The binder covered a mostly helical surface of an HTH MerR-type domain-containing protein from Massilia. Leucines, isoleucines, valines and phenylalanines shared this surface with several arginines, and a proline-containing loop lay between two of its helices.

Target sequence: MNIGEAAKHSGVSAKMIRYYEGIGLVQRGQRSESGYRIYCESDLRILRFLRRARNVGFSIEEIRELLSPLANPAQRTAEARVLVQACIGELDRRIEQAVAMRDALNHLARTCDGKHKH

The starting design was a 71-residue minibinder with this sequence: MMSEEEEKQAAIERLRGTAEALSDLELIYEDKYNKLGGGKHAEDKRKLAELISGLRFIKAAIRARIRALQQ

Co-folded model of the target and the binder:
């Protein structure tokens, strides 16, 4: 499929697809006789991963490490440990934010004389 | 109260998005695993199997966290 179809099916804009190709996160595919790039299902899987991982806060370098086993699985360039540590850190951060917000609201309620003002 | 519930729902949606991204990565690793041939790739396949197992463990932990937030 062409880049426009790949963008539609992956949810990644054509501009971002070209960006990811330029930094090596998506393999440059074969070109058609007309010179446009050809994308396959494995390319779409990588593009969907990129979209979702970026949306939840993974950095480009974290994503590069997570995809690096595709080139050489025996090299120790990425570990499930990195993924676990990132997920634990995100979960802990969300808990801290919720607790901080609850504490701030309780303080405001006490400051407002406990009459349940706004 | 209202903004605390909104933050809880945002956390749940972010955790769901993370689980979806990890599911995409799991499929990517499985595809590589299945394309590797026989015995001379055994160490590569073992490493991929460890990564796949790790992703499944993380997803289970994420789903348990979502359930706890929904109670």
């Amino acid at each position: 499929m062409n880049i426009g179809e790949a963008a539609k099916h992956s949810g990644v804009s054509a501009k971002m697809i070209r960006y990811y190709e330029g930094i090596g996160l998506v393999q440059r595919g074969q070109r058609s006789e007309s010179g446009y790039r050809i994308y396959c299902e494995s390319d779409l899987r990588i593009l969907r991963f990129l979209r979702r991982a970026r949306n939840v806060g993974f950095s480009i370098e974290e994503i590069r490490e997570l995809l690096s086993p595709l080139a050489n699985p025996a090299q120790r360039t990425a570990e499930a440990r990195v993924l676990v540590q990132a997920c634990i850190g995100e979960l802990d951060r969300r808990i801290e934010q919720a607790v901080a917000m609850r504490d701030a609201l309780n303080h405001l309620a006490r400051t407002c004389d406990g009459k349940h003002k706004h | 109260m209202m903004s605390e519930e909104e933050e809880k729902q945002a956390a749940i949606e972010r955790l769901r998005g993370t689980a979806e991204a990890l599911s995409d990565l799991e499929l990517i690793y499985e595809d590589k695993y299945n394309k590797l041939g026989g015995g001379k790739h055994a160490e590569d396949k073992r490493k991929l199997a460890e990564l796949i197992s790790g992703l499944r463990f993380i997803k289970a932990a994420i789903r348990a966290r979502i359930r706890a937030l929904q109670q």

Every structure and outcome here came from computational prediction, not from measurement. Each candidate carried one binder mutation and was compared with the parent sequence, meaning the best design up to that point.

## Candidate 1: D44H

D44H, in the binder's second helix, was predicted to stabilize the complex. With Asp44, the starting design had no reliably modelled binding position. With His44 it had one, in which the histidine hydrogen-bonded to the backbone of target Pro69 and rested against Pro73. A ring that can both donate a hydrogen bond and lie against a proline plausibly suited this loop, although there were no dependable earlier contacts for comparison. The mutation was carried forward.

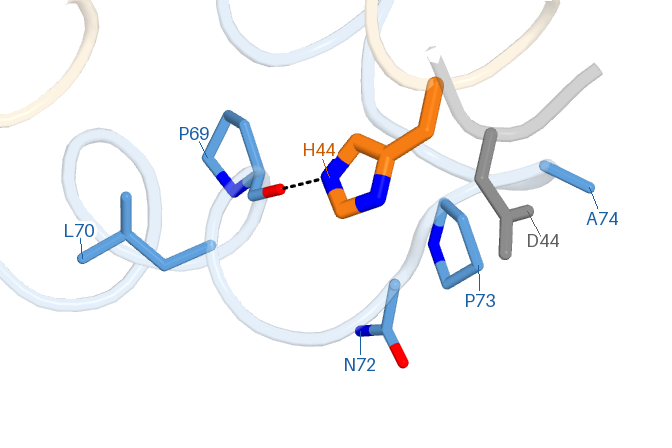
D44H near target Pro69 and Pro73, with the old side chain in gray, the new one in orange and target residues in blue. Here and below, any dashes link polar atoms that lie close in one sampled model; the discussion ignores those that don't recur across predictions.

## Candidate 2: D24H

In the binder's first helix, D24H was predicted to destabilize the complex. Asp24 had sat against target Arg48, Phe49 and Arg52, forming a salt bridge with Arg52. The histidine version could not be placed on the target with confidence. Removing a negative charge from between arginines was a likely cause, and Asp24 stayed.

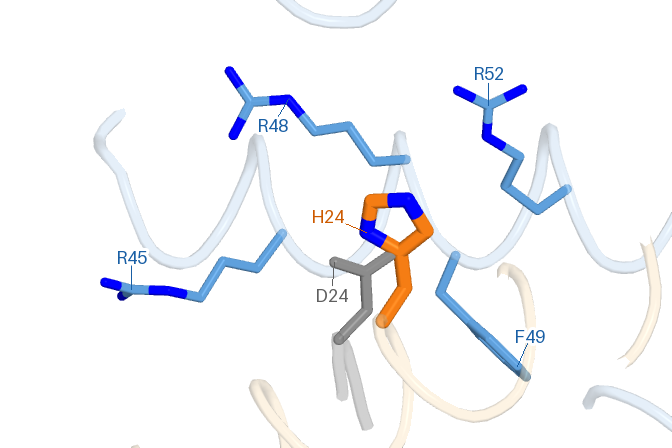
D24H with target Arg45, Arg48, Phe49 and Arg52.

## Candidate 3: L25R

A large predicted destabilization followed from L25R. Binder Leu25, in the first helix, had nestled against target Phe49 and Leu66, whereas the arginine left the binding position uncertain. Burying a charge among nonpolar groups costs the energy of stripping away its water, which probably explained the result. The candidate was discarded.

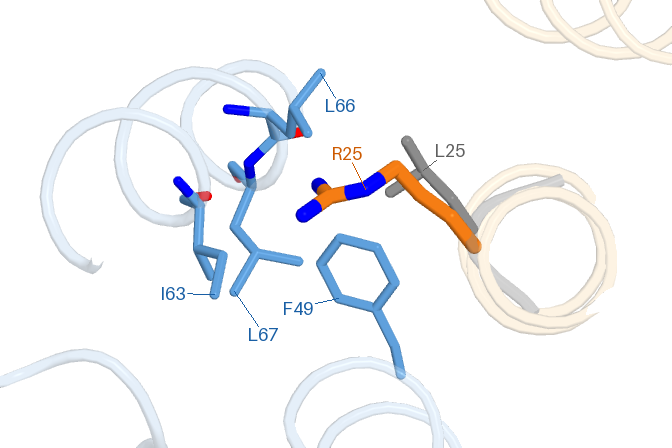
L25R, with the variant laid onto the earlier design's pose, beside target Phe49, Ile63, Leu66 and Leu67.

## Candidate 4: E20R

The E20R mutation was predicted to make the complex less stable. Glu20, on the binder's first helix, had only grazed target Arg52, yet with Arg20 no trustworthy arrangement emerged. Charges act beyond direct contact, so turning a negative neighbour of Arg52 into a positive one may have replaced attraction with repulsion. Glu20 was retained.

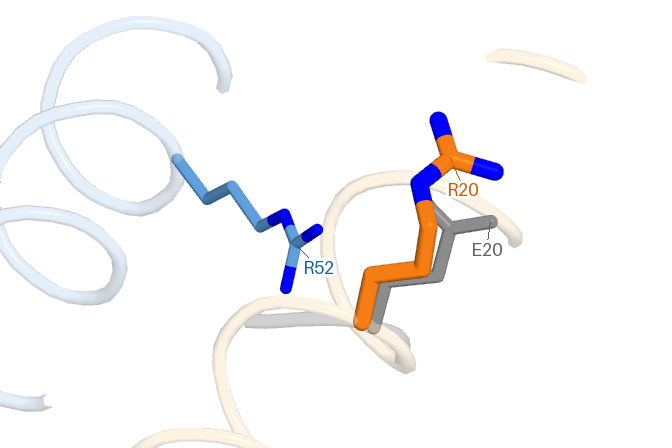
E20R and target Arg52.

## Candidate 5: K47F

K47F left the predicted stability of the complex essentially unchanged. Lys47, in the binder's second helix, had touched target Thr77, while the phenylalanine also reached Pro69, Ala80 and Arg81. The binder shifted, bringing its Leu51 against target Val84 but taking its Ile58 away from that residue. Binder Glu4 lost contact with target Arg102, and binder Lys8 moved away from the same arginine, easing a like-charge approach. The gains and losses apparently balanced, and the parent sequence was kept.

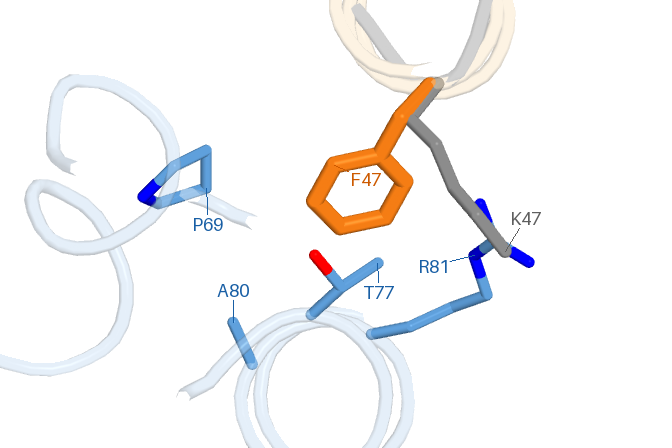
K47F, with the old binder laid onto the new pose, near target Pro69, Thr77, Ala80 and Arg81.

## Candidate 6: L22M

With L22M, the complex was predicted to be about as stable as before. In the binder's first helix, Leu22 had just brushed target Val84, and the longer, more flexible methionine lay against both Val84 and Phe58. The added nonpolar contact brought no clear benefit, perhaps because holding a flexible side chain still has its own cost. Methionine was not adopted.

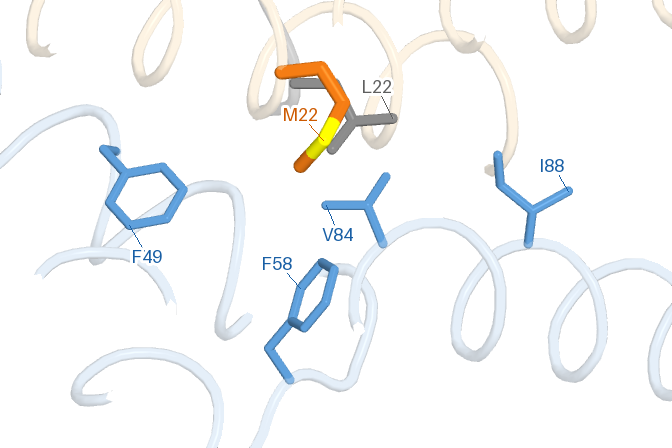
L22M among target Phe49, Phe58, Val84 and Ile88.

## Candidate 7: I28V

I28V, which removed one carbon from a side chain in the binder's first helix, was predicted to stabilize the complex. Ile28 had contacted target Arg45, Ile46, Phe49 and Leu70, and valine kept all but Phe49. Nearby, binder Asp31 and Lys35 gained hydrogen bonds to target Ser42, and Asp31 settled against Arg45. Farther away, binder Ile58 lost contact with target Ile88, while binder Glu4 and Lys8 drew back from Arg102. The smaller side chain may have let this end of the helix sit closer to the target. Val28 joined His44 in the parent sequence.

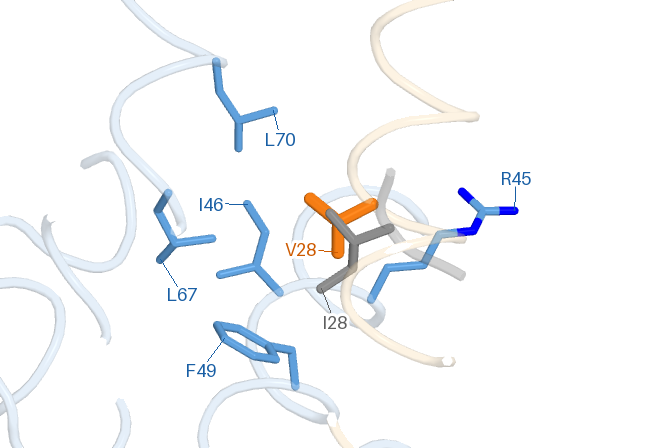
I28V with target Arg45, Ile46, Phe49 and Leu70.

## Candidate 8: H44D

Restoring the original aspartate through H44D was predicted to destabilize the complex. Binder Asp44 still touched target Pro73, and binder Leu48 now did too, but the histidine's hydrogen bond to the Pro69 backbone was gone. A charged aspartate cannot donate such a bond, which may have mattered in this parent sequence. His44 remained.

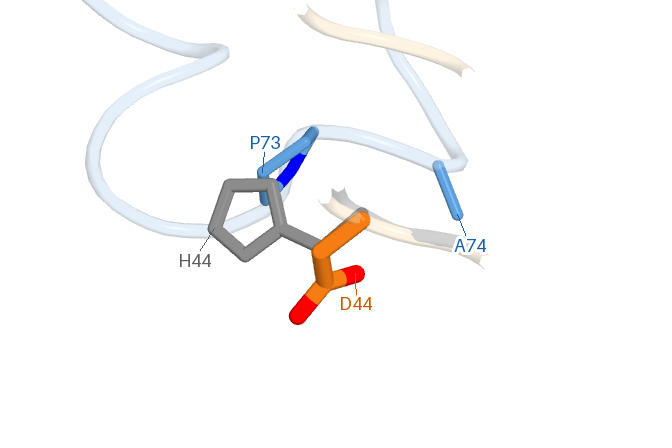
H44D, with the old binder laid onto the new pose, beside target Pro73 and Ala74.

## Candidate 9: E20Y

For E20Y, the prediction was a less stable complex. The tyrosine made fuller contact with target Arg52 than the glancing one made by binder Glu20, but binder Ala11 lost touch with target Ile95. Like arginine earlier, tyrosine removed a negative charge near Arg52, suggesting that charge counted for more than contact area here. The mutation was dropped.

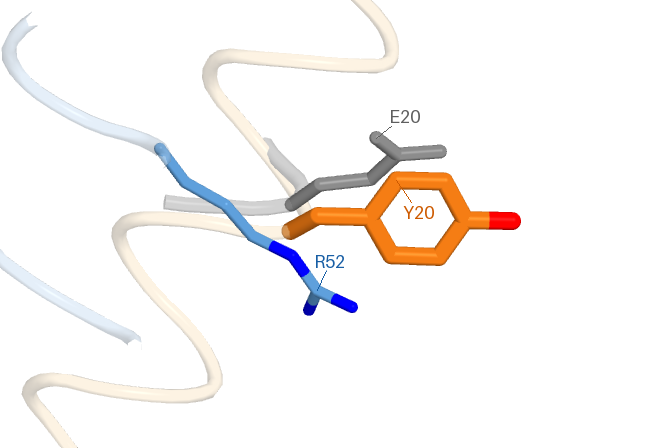
E20Y beside target Arg52.

## Candidate 10: D31N

D31N was predicted to destabilize the complex severely. Asp31, in the binder's first helix, had hydrogen-bonded to target Ser42 and lain against Arg45 in a salt bridge. With asparagine, the binder had no dependable placement. Because the two side chains are nearly the same size and shape, the lost charge was the most likely explanation. The parent sequence kept Asp31.

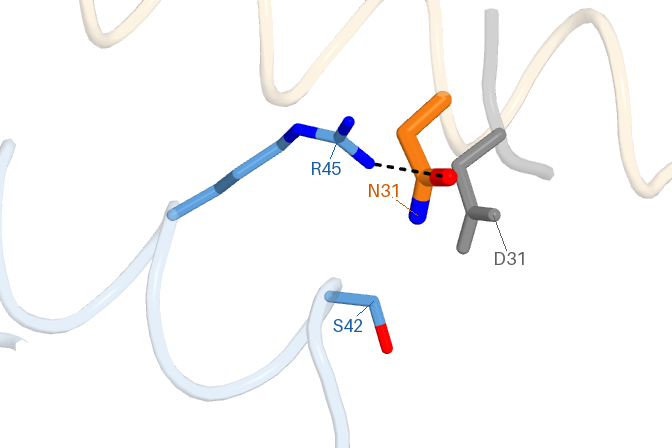
D31N with target Ser42 and Arg45.

## Candidate 11: D24Y

The complex was predicted to be much less stable with D24Y. Binder Asp24 had fitted against target Arg48, Phe49 and Arg52, and the tyrosine version, like the histidine one, gave no convincing binding position. Both substitutions exchanged a small acidic group for a ring unable to reproduce the salt bridge to Arg52, so charge and bulk could each have contributed. Asp24 was again retained.

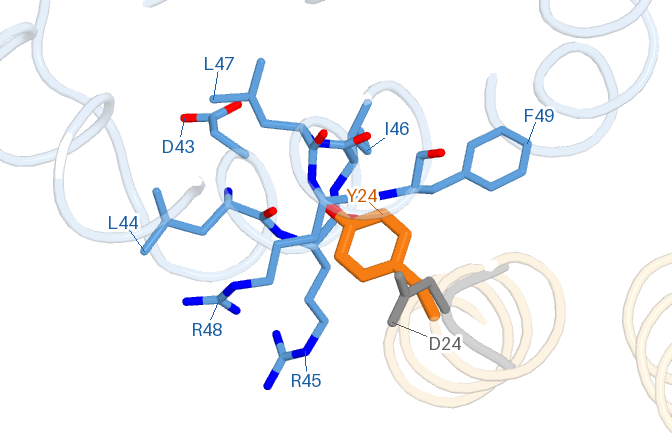
D24Y, with the variant laid onto the earlier design's pose, near target Arg45, Arg48 and Phe49.

## Candidate 12: I58T

I58T, in the binder's second helix, was predicted to stabilize the complex greatly. Threonine touched the same target residues as isoleucine, Arg81 and Val84, so the local contacts did not explain the gain. Elsewhere, binder Glu4 gained contact with target Val99 and a salt bridge to Arg102, and binder Glu7 met Arg94. Meanwhile binder Ala11, Leu22 and Ile62 lost contact with target Ile95, Val84 and Ile88, respectively. A smaller, more polar side chain may have allowed a subtle adjustment that favored the distant charge pair. Thr58 was carried forward.

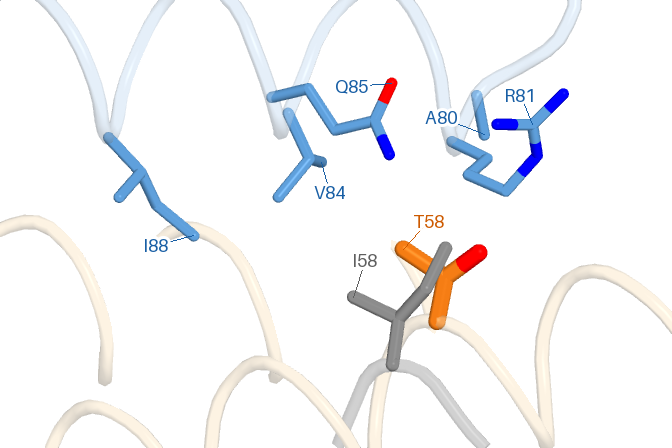
I58T near target Arg81, Val84 and Ile88.

## Candidate 13: A11G

A11G brought a steep drop in the predicted stability of the complex. Ala11, in the binder's first helix, had rested on target Leu91, whereas glycine only skimmed Ile95. The binder moved, and its Met1 left target Met101. Binder Glu4 traded its Val99 contact and Arg102 salt bridge for contacts with Met101 and Arg102, including a hydrogen bond to the latter's backbone. Glycine lacks alanine's methyl group and tends to loosen helices, and either effect could have unsettled this region. Ala11 stayed.

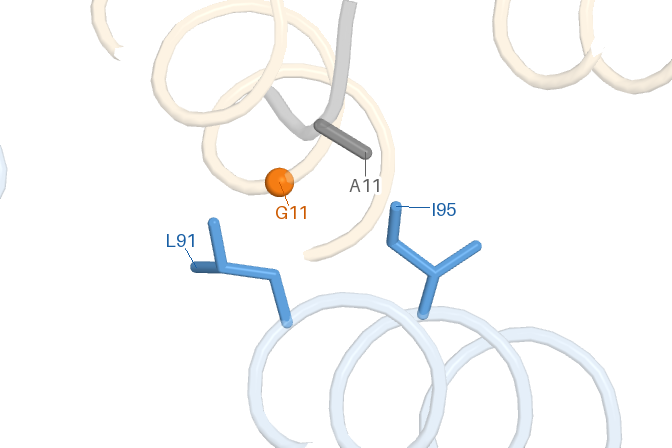
A11G with target Leu91 and Ile95.

## Candidate 14: K8V

K8V was predicted neither to stabilize nor to destabilize the complex appreciably. Both lysine and valine at this position in the binder's first helix leaned on target Ile95. Lysine's hydrocarbon stem probably already supplied the nonpolar surface that valine offered. The parent sequence was left as it was.

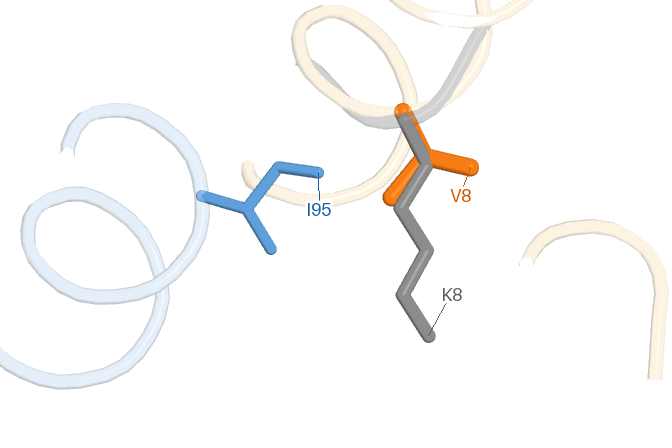
K8V beside target Ile95.

## Candidate 15: H44D

Tried in the parent sequence that now contained Thr58, H44D made no clear difference to the predicted stability of the complex. Binder residue 44 again lost its hydrogen bond to the target's Pro69 backbone while keeping contact with Pro73, and binder Leu48 again reached Pro73. This time binder Tyr29 also gained contact with Pro69. That contact, or the gains accompanying Thr58, may have made the histidine dispensable, so its value seemed to depend on the rest of the binder. His44 was kept.

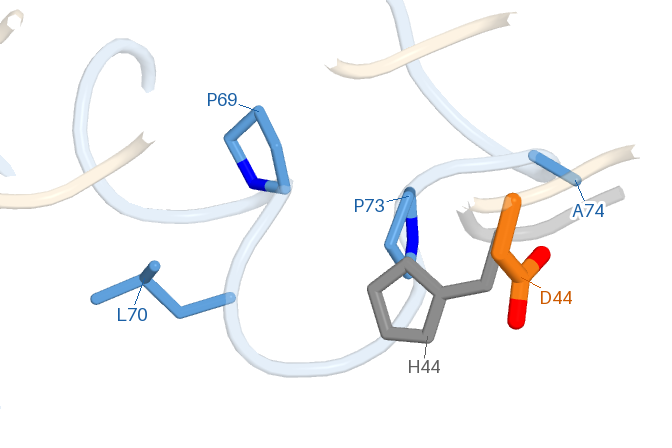
H44D near target Pro69, Leu70, Pro73 and Ala74.

## Candidate 16: K47Y

K47Y was predicted to destabilize the complex substantially. In this parent sequence, binder Lys47 lay against target Pro73, while tyrosine instead contacted Pro69, Arg76 and Ala80. The binder shifted, bringing its Tyr29 to target Pro69 and its Leu51 to Ala80. Binder Glu7 formed a salt bridge with target Arg102, but Glu4 lost its own along with its Val99 contact, and Met1 left target Met101.

Both aromatic residues tried at position 47 thus moved the binder. The move may have cost more here because it disrupted contacts gained with Thr58, although the differing parent sequences left the role of tyrosine's hydroxyl unresolved. Lys47 was retained.

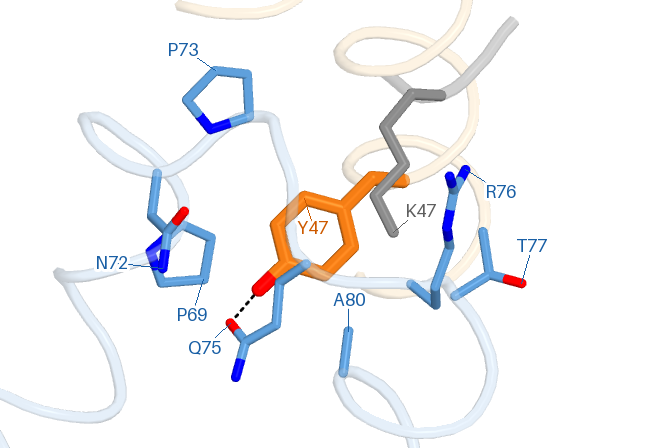
K47Y with target Pro69, Pro73, Arg76 and Ala80.

## The resulting design

The best design was candidate 12, which combined D44H, I28V and I58T. It had a confidently modelled interface and was predicted to form a far more stable complex than the starting design.

Final sequence: MMSEEEEKQAAIERLRGTAEALSDLELVYEDKYNKLGGGKHAEHKRKLAELISGLRFTKAAIRARIRALQQ

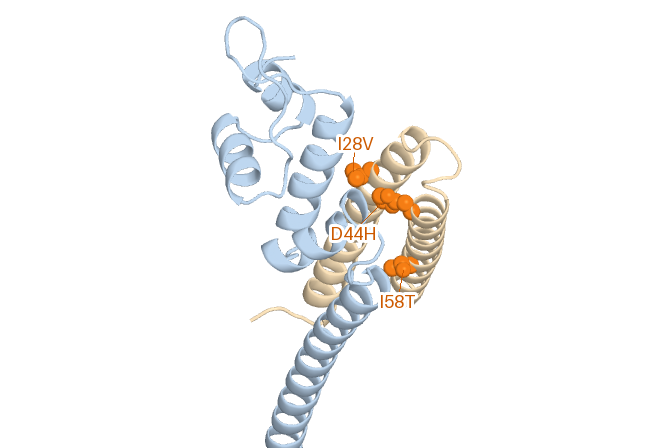
The whole final complex, with the target in pale blue, the binder in pale orange and the side chains that differ from the start as orange spheres.

## What this target wants from a binder

The predictions favored acidic side chains on the binder's first helix, facing the target's arginines. The clearest cases were Asp24 at target Arg52 and Asp31 at Arg45 and Ser42, supported by Glu20 near Arg52. Salt bridges from binder Glu4 to target Arg102 and from binder Arg65 to target Asp92 also appeared in the final model, though neither position was mutated.

Nonpolar patches favored a close fit, with binder Leu25 against target Phe49 and Leu66, and Ala11 against Leu91. Smaller side chains did better at binder positions 28 and 58, where valine and threonine each outperformed isoleucine. His44 helped at the target's proline-containing loop, though its advantage faded once Thr58 was present. Positions 8 and 22 tolerated the nonpolar replacements tried.

The predictions argued against removing the negative charge at binder positions 20, 24 or 31, putting arginine into the nonpolar site at 25, or using glycine at 11. Aromatic rings at 47 displaced the binder and were neutral at best, so additional local contacts were worth judging by their effect on the whole interface.